# Fitting a nanobody to a Burkholderiaceae Fe-S protein

Lysine and arginine make awkward binding partners. Their charged tips are mobile and comfortable in water, so a binder has to repay the cost of pinning them down. The site here, on an Fe-S protein from Burkholderiaceae, mixed many such residues with cysteines and hydrophobic side chains, spread over loops and helix.

Target sequence: MTTTQDLQQDKETPLDLAFTIERAKTQEPIGSPCTNVCKLDPDSGLCRGCYRSREEIKTFRSLDDAAKRALFDELLARRAANAASAKPRL

Starting nanobody (VHH), 117 residues: QVQLVESGGGLVQAGGSLRLSCAASGISLDDAMSAWYRQDPGKQRALVARIHFDDGIVYDDSVKGRFTISRDNAKNTVHLQMNSLKPEDTAVYYCNADSFTLSPDYWGQGTQVTVSS

Predicted complex (target, then binder):
């Protein structure tokens, strides 16, 4: 049985990780790379949108800027590695 | 069974303040992205404020500097402090929680905010 909530929900469109990372770098302190898709993949334990683990999400605010920037590079690498297991796109 | 219950809405004069509260049961807000949305008649729900898992906060441009979202993990509540209210802030406000799981997100029943001039 569907509730009225389920029938009328509108959700924000997921954001691209490269965009959220670049936006985060313009903030002081450095902001979140969250893509509005905060669901963990049960096989990898990583968020399907930002590729952070639960631990990385919970500890993000305690990182200094250098550690945040290093994490961003790692997140993009994880996304690239995940894409390499599927057909390439332009 | 997950339940979100909003409170704190009502009628207020322009320039006034309201504090919306959302009490959660059956879900831990420490493991959820929490948000407040508003809905105008005949329109889709629009994001007002969101607090992310990593405590990052996003506001709609129209409410920046006037509204503050916060989460109290000990009480399992999320709040929206609404200051300097304007008639255009009149809407039904909904609490939303979106957990780490793949299950659908959850919504409250809504609370009416009415700002008179």

Every structure and binding verdict below came from computation, not experiment. Numbering is sequential along each chain, with no antibody scheme applied.

In the starting model, the binder's CDR1 aspartates faced the target's Arg54 and Lys58, CDR2 reached toward its Arg52 and Arg61, and CDR3 ran along its Lys39 and Leu40. A script chose the swaps, always in the binder and always on the best design so far, which I call the reference.

## Design 1: Asp55Val, Asp98Thr, Phe100Ser

Versus the starting reference, this variant was probably the weaker binder, and it could not be placed confidently on the target. Asp55 had rested against the target's Arg61, Asp98 had formed a salt bridge with its Lys39, and Phe100 had covered its Leu40, Arg54 and Ile57. Two charges and a large ring went together, so no single swap could be blamed.

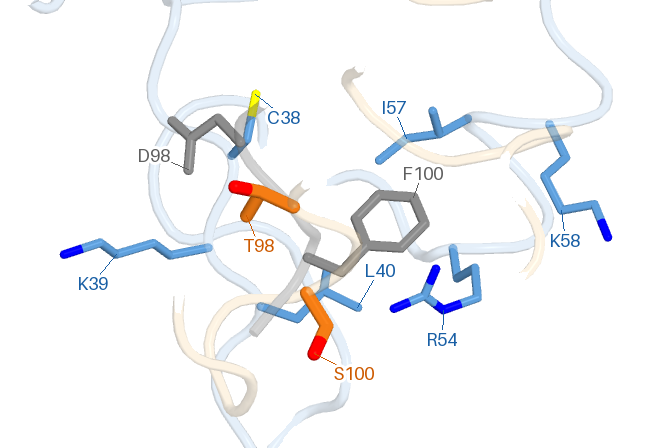
Phe100Ser and Asp98Thr near target Lys39, Leu40, Arg54 and Ile57, with old side chains gray, new ones orange and target residues blue. The close-ups each come from a single predicted structure, whose polar contacts are dashed; the text goes by what most predictions agree on, which may be fewer bonds.

## Design 2: Asp55Ser

Asp55Ser alone was likely detrimental to binding, again leaving the pose uncertain. Asp55 had leaned on the target's Arg61 and hydrogen-bonded to it through the backbone. Serine still has that backbone, which suggested that the side chain's charge or bulk mattered even without a salt bridge.

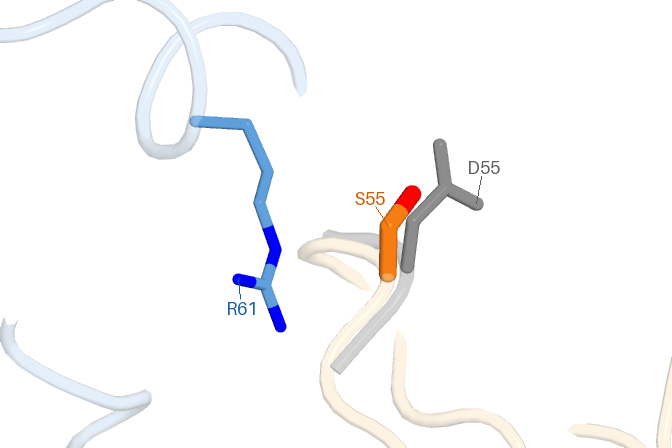
Asp55Ser beside target Arg61, with the variant laid onto the reference pose.

## Design 3: Gly56Asp, Thr101Tyr, Leu102Asp

This variant's affinity was estimated to be far higher than the reference's, and all three swaps were carried forward.

Gly56 had only grazed the target's Arg61, whereas Asp56 formed a salt bridge with it and lay against target Ser32. Tyr101 traded threonine's backbone hydrogen bond to target Lys39 for contact with target Leu40. Asp102 gave up leucine's packing on target Lys39 and Arg48 but made a backbone hydrogen bond to that lysine.

Elsewhere, the binder's Asp30 and Phe53 gained contacts with the target's Arg54, and Phe53 with its Lys58, while binder Asp54 lost touch with target Phe60. Extra negative charge plausibly suited this basic surface, though the swaps' shares could not be separated.

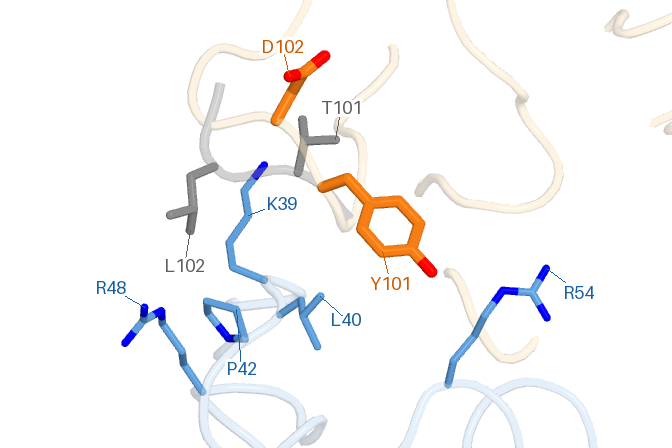
Leu102Asp and Thr101Tyr near target Lys39, Leu40, Arg48 and Arg54.

## Design 4: Phe100Trp

Carrying Phe100Trp, the binder was predicted to attach less firmly than the new reference. Phe100 had nestled among the target's Cys38, Lys39, Leu40, Cys47, Arg54 and Ile57, with a backbone-to-backbone hydrogen bond to Leu40. Tryptophan kept all of this except the packing on Lys39. The larger ring reached no new partner and perhaps fitted less well in this background.

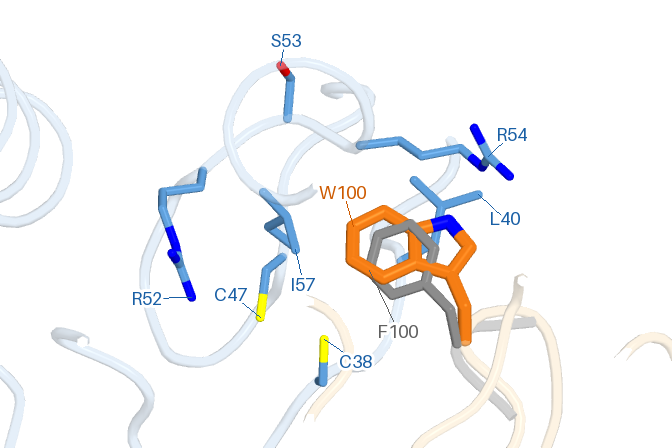
Phe100Trp among target Cys38, Leu40, Cys47, Arg54 and Ile57.

## Design 5: Asp54Arg

Bearing Asp54Arg, the nanobody was modelled as binding much less strongly, with no reliable pose. The binder's Asp54 had hydrogen-bonded to target Ser32, touched target Ile57 and formed a salt bridge with target Arg52. The swap would put a long cation where a short anion had faced arginine, so both charge and size were plausible problems.

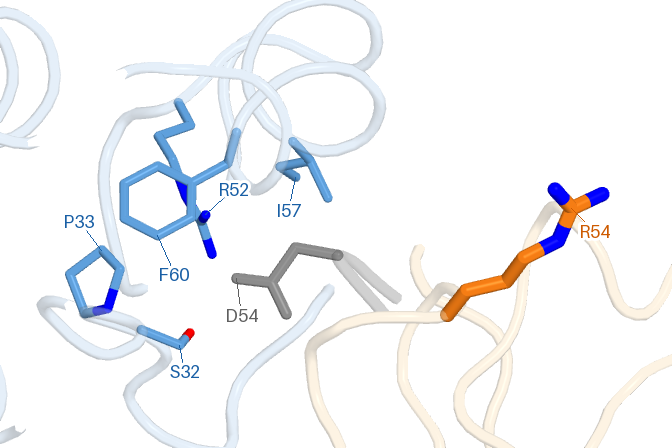
Asp54Arg near target Ser32, Arg52 and Ile57, with the variant laid onto the reference pose.

## Design 6: Phe53Leu, Asp56Gly, Asp102Glu

Versus the reference, this variant was probably the stronger binder, and it became the new reference.

Phe53 had lain against the target's Arg54, Ile57 and Lys58. Leu53 kept only the Ile57 packing and the backbone hydrogen bond to Lys58. Gly56 surrendered the salt bridge to target Arg61 and the contact with target Ser32, while Glu102 preserved the backbone bond to target Lys39. These positions lost contacts overall, so the contacts did not explain the gain.

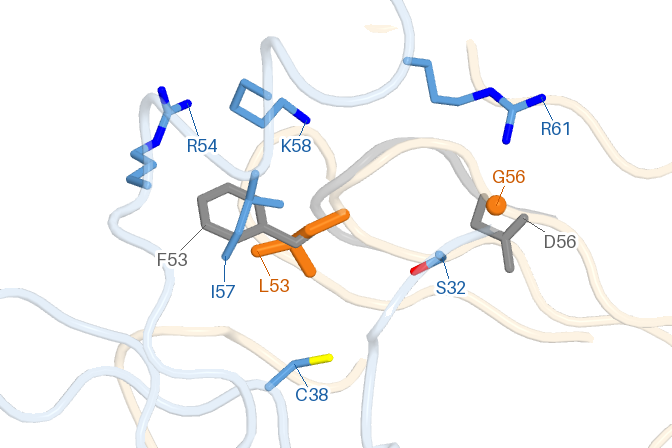
Phe53Leu and Asp56Gly near target Ser32, Ile57, Lys58 and Arg61.

## Design 7: Asp31Arg, Ser99Phe, Tyr101Asp

These swaps were likely very detrimental to binding, and no dependable pose emerged. Asp31 had formed a salt bridge with target Arg54, Ser99 a backbone hydrogen bond with target Lys39, and Tyr101 a packing contact with target Leu40. Reversing a charge opposite arginine was an obvious suspect, but added bulk at 99 or the lost ring at 101 could also have contributed.

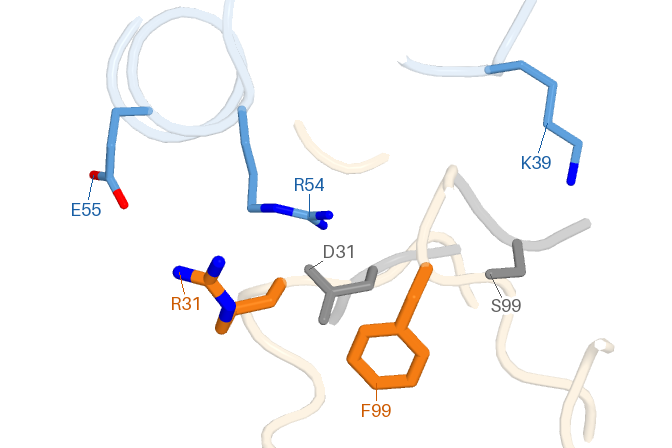
Asp31Arg and Ser99Phe near target Lys39, Arg54 and Glu55.

## Design 8: Asp31Ser, Asp55Thr, Phe100Leu

This variant's affinity was estimated to be far lower than the reference's, and its pose shifted. Ser31 replaced the salt bridge to target Arg54 with hydrogen bonds to that residue and target Lys58. Thr55 still touched target Arg61. Leu100 kept its backbone bond and packed on target Cys38 and Leu40, but fell short of the ring's other partners.

The binder's Asp30 also lost its salt bridge to target Arg54, and its Arg50 came close to the like-charged target Lys11. The new hydrogen bonds apparently could not make up for the combined losses.

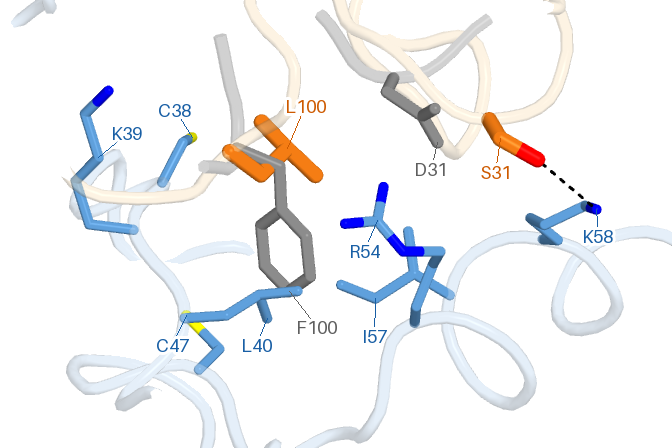
Phe100Leu and Asp31Ser near target Cys38, Leu40, Arg54 and Lys58.

## Design 9: Phe100Glu, Ser103Arg, Pro104Val

Carrying these swaps, the binder was expected to attach much less firmly. Glu100 gained a salt bridge to target Arg54 and stayed on target Leu40, but lost the ring's packing on target Cys38, Lys39, Cys47 and Ile57. Arg103, like the serine before it, merely brushed target Lys39, as did Val104, where proline had made no lasting contact.

An ion pair seemed poor compensation for uncovering a largely nonpolar patch, although the added positive charge and lost proline might also have mattered.

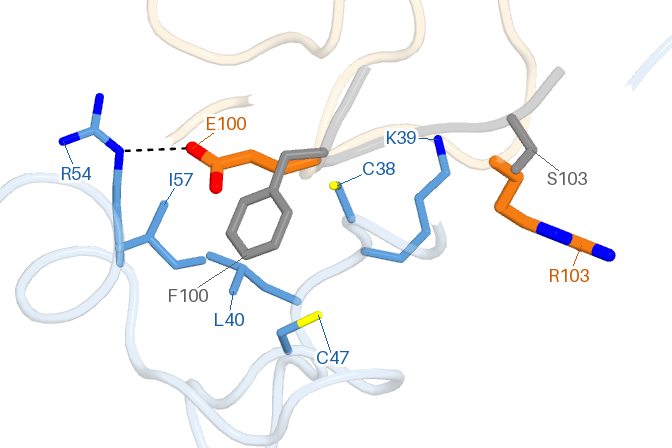
Phe100Glu and Ser103Arg near target Cys38, Lys39, Leu40 and Arg54.

## Design 10: Asp54Phe

Bearing Asp54Phe, the nanobody was predicted to bind much less strongly. The ring abandoned the aspartate's partners, target Ser32, Arg52 and Ile57, and settled against target Lys58. The pose moved, and the binder's Asp30 and Leu53 lost their backbone hydrogen bonds to that lysine.

The neighboring binder residue Asp55 took over the salt bridge with target Arg52. Supplying that charge from next door was apparently not enough.

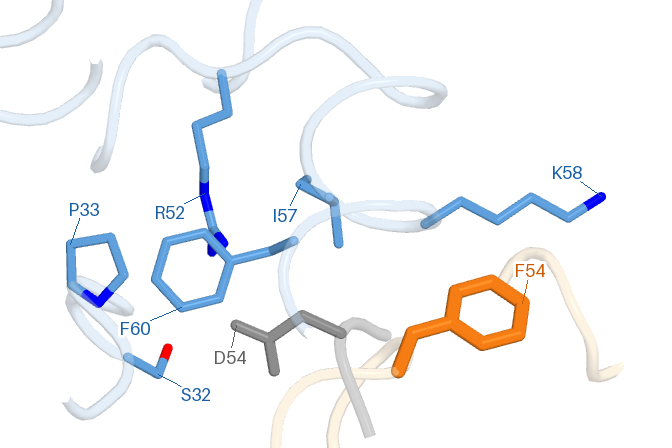
Asp54Phe near target Ser32, Arg52, Ile57 and Lys58.

## Design 11: Asp30Pro, Leu53Ile, Asp54Asn

Versus the reference, this was probably a much weaker binder, and its placement was uncertain. Proline removed the carboxylate that had bridged target Arg54 and Lys58, and it also restricts the backbone. Isoleucine moved a branch closer to the backbone where Leu53 had touched target Ile57 and bonded to target Lys58. Asparagine kept aspartate's shape but not the charge facing target Arg52. Any of these could have contributed.

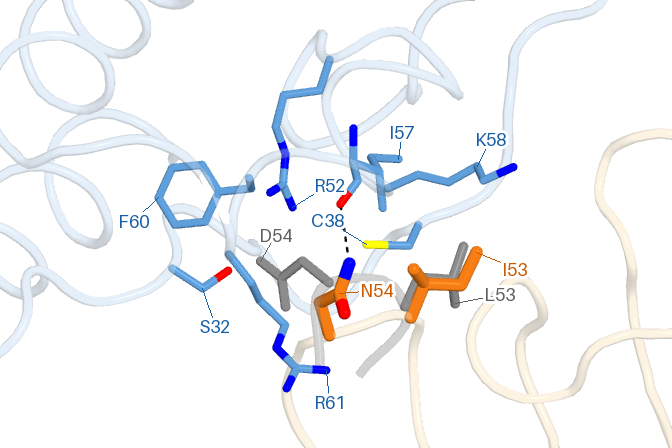
Asp54Asn and Leu53Ile near target Ser32, Arg52, Ile57 and Lys58.

## Design 12: Asp31Lys

Asp31Lys was likely very detrimental to binding, and the model found no convincing pose. This time the position changed alone, with a cation replacing the salt-bridge partner of target Arg54. Together with the arginine and serine variants, that pointed to a preference for negative charge here.

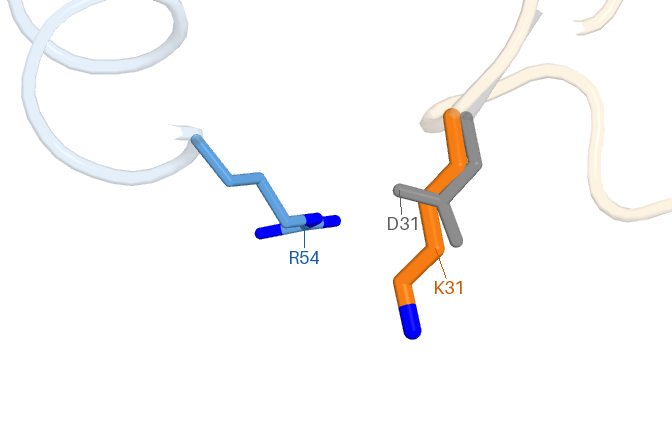
Asp31Lys beside target Arg54, with the variant laid onto the reference pose.

## Design 13: Asp54Gln

The Asp54Gln variant's affinity was estimated to be far below the reference's, with the pose again unresolved. Glutamine can hydrogen-bond, but it is longer and neutral. Every replacement here had removed the carboxylate, so the likeliest reading was that the site favored a compact anion able to reach both target Ser32 and Arg52.

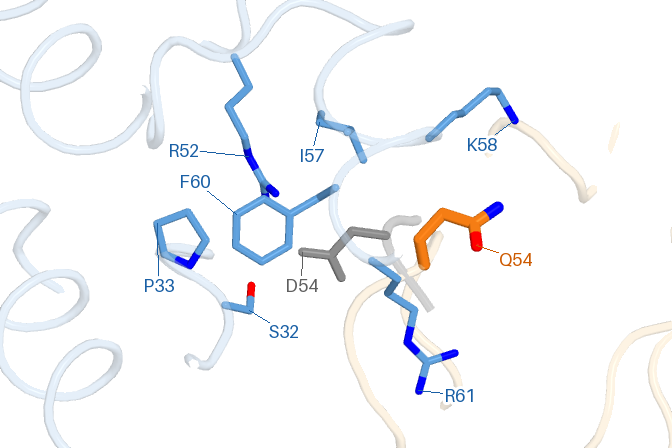
Asp54Gln near target Ser32, Arg52, Ile57 and Phe60.

## Design 14: Gly56Asp

Carrying Gly56Asp, the binder was predicted to attach more firmly, and the swap was kept. Glycine had hardly reached target Arg61, while aspartate rested against target Ser32. The Arg61 salt bridge of design 3 did not reappear, so added contact or general attraction to the basic surface were likelier explanations.

This also clarified design 6, whose predicted gain had probably come from Phe53Leu, Asp102Glu or both, despite the loss of Asp56.

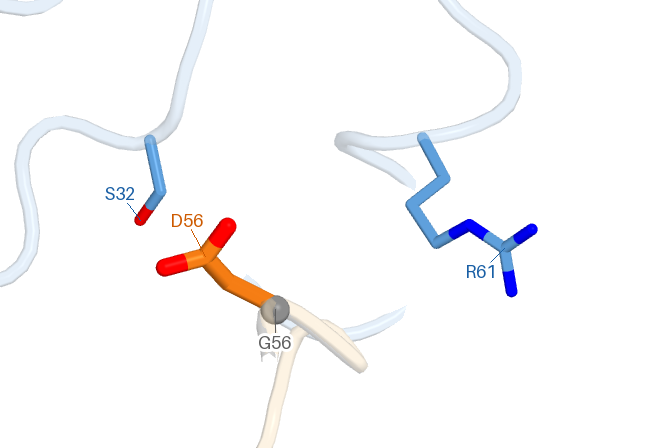
Gly56Asp near target Ser32 and Arg61.

## Design 15: Ser99Gln

Bearing Ser99Gln, the nanobody was computed to bind less strongly than the updated reference. The backbone hydrogen bond to target Lys39 survived, and binder Tyr101 even gained a hydrogen bond to target Arg54. The contacts did not account for the decline, although the longer side chain had found no new partner of its own.

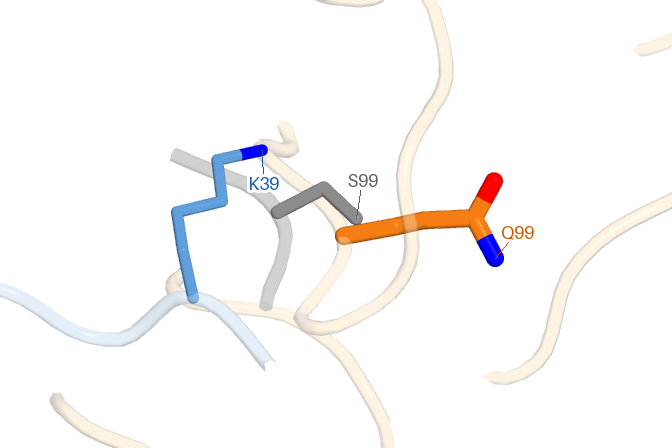
Ser99Gln beside target Lys39.

## Design 16: Phe100Tyr

Versus the reference, the Phe100Tyr variant was probably the weaker binder. Tyrosine retained all of phenylalanine's contacts. Further along the binder, Glu102 exchanged its backbone bond to target Lys39 for a salt bridge with target Arg48, while Tyr101 and Ser103 gained backbone bonds to that lysine.

Those changes did not explain a loss. One possibility was the cost of taking a hydroxyl out of water without giving it a hydrogen-bond partner.

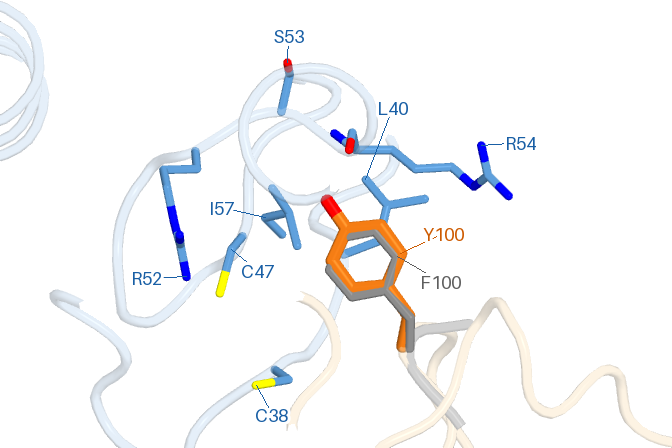
Phe100Tyr among target Cys38, Leu40, Cys47, Arg54 and Ile57.

## Design 17: Met33Lys

Met33Lys was likely beneficial for binding, and it joined the reference. Methionine had simply packed on target Cys38. Lysine kept that contact and added hydrogen bonds to both the backbone and side chain of target Asn36, which binder His52 now touched as well.

A cation could therefore suit this basic target, presumably because its hydrocarbon stem stood in for methionine while its tip met neutral acceptors.

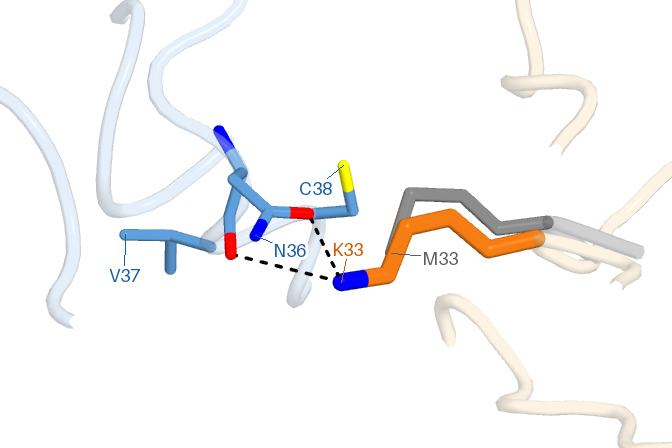
Met33Lys near target Asn36, Val37 and Cys38.

## Design 18: Phe100Trp

The Phe100Trp variant's affinity was estimated to be close to the reference's, so phenylalanine stayed. Unlike in design 4, tryptophan preserved every contact, including the packing on target Lys39. That might explain why it was tolerated here, though other positions had changed in between. In neither background did the bigger ring bring a predicted gain.

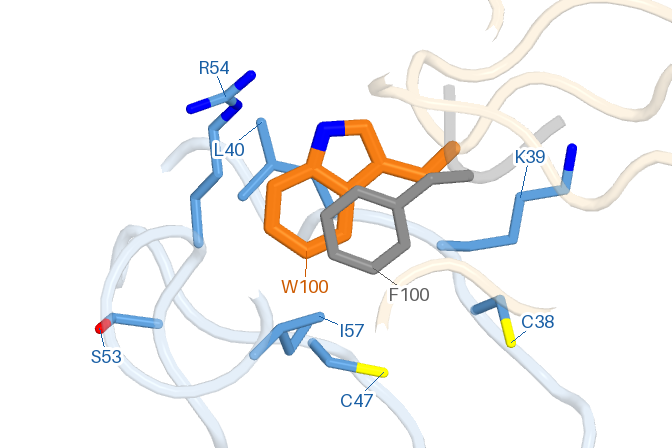
Phe100Trp among target Cys38, Lys39, Leu40, Cys47, Arg54 and Ile57.

## Design 19: Leu53Trp

Carrying Leu53Trp, the binder was expected to attach much less firmly, and leucine was retained. By now Leu53 contributed just its backbone hydrogen bond to target Lys58. Tryptophan kept it and added packing on target Cys38, Arg54 and Ile57, but binder Phe100 lost target Cys38, Lys39 and Cys47.

The two rings appeared to compete for one patch. The same reasoning would fit leucine's possible advantage over phenylalanine at 53, though that swap was never tested alone.

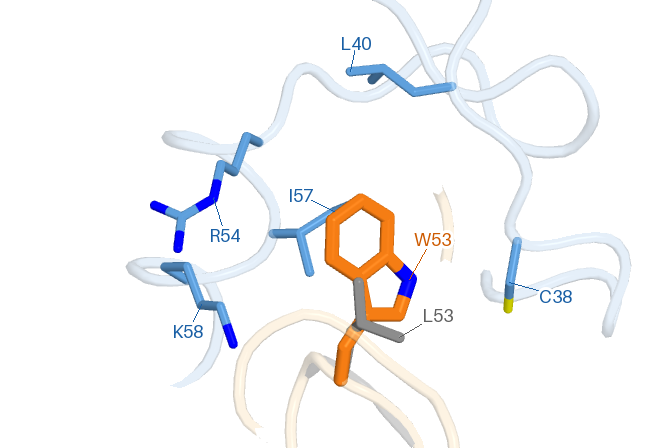
Leu53Trp near target Cys38, Leu40, Arg54, Ile57 and Lys58.

## The final design

Design 17 was the best overall, carrying Met33Lys, Phe53Leu, Gly56Asp, Thr101Tyr and Leu102Glu relative to the start. It was predicted to bind far better than the starting nanobody, with a confidently modelled interface.

Final sequence: QVQLVESGGGLVQAGGSLRLSCAASGISLDDAKSAWYRQDPGKQRALVARIHLDDDIVYDDSVKGRFTISRDNAKNTVHLQMNSLKPEDTAVYYCNADSFYESPDYWGQGTQVTVSS

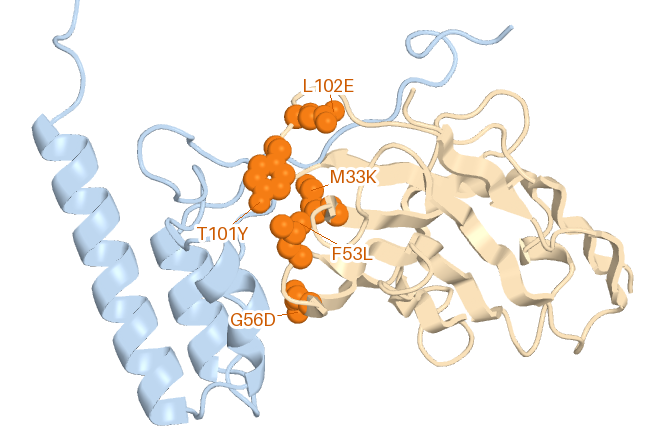
The final complex, with the target pale blue, the binder pale orange and side chains that differ from the start as orange spheres.

## What this target wants from a binder

The predictions favored carboxylates facing the target's basic residues. The clearest cases were binder Asp54 against target Ser32 and Arg52, and binder Asp31 against target Arg54. Single swaps also supported aspartate at binder positions 55 and 56. Binder Asp30 and Asp98 made salt bridges too, but were only changed in combination, and binder Arg50 paired with target Glu12 without being tested.

For the patch around target Cys38, Leu40, Cys47 and Ile57, the models favored an aromatic ring at binder position 100, preferably phenylalanine, with a modest leucine at 53. They preferred lysine to methionine at 33, where it reached target Asn36, and serine to glutamine at 99. Binder Tyr101 and Glu102 lay along target Leu40 and Lys39, though their individual value remained unresolved.

The predictions argued against removing or reversing the charge at binder positions 31 and 54, putting small or polar side chains at 100, and crowding that ring with tryptophan at 53. Extra contacts alone were a poor guide, since a new one could come at a neighbor's expense.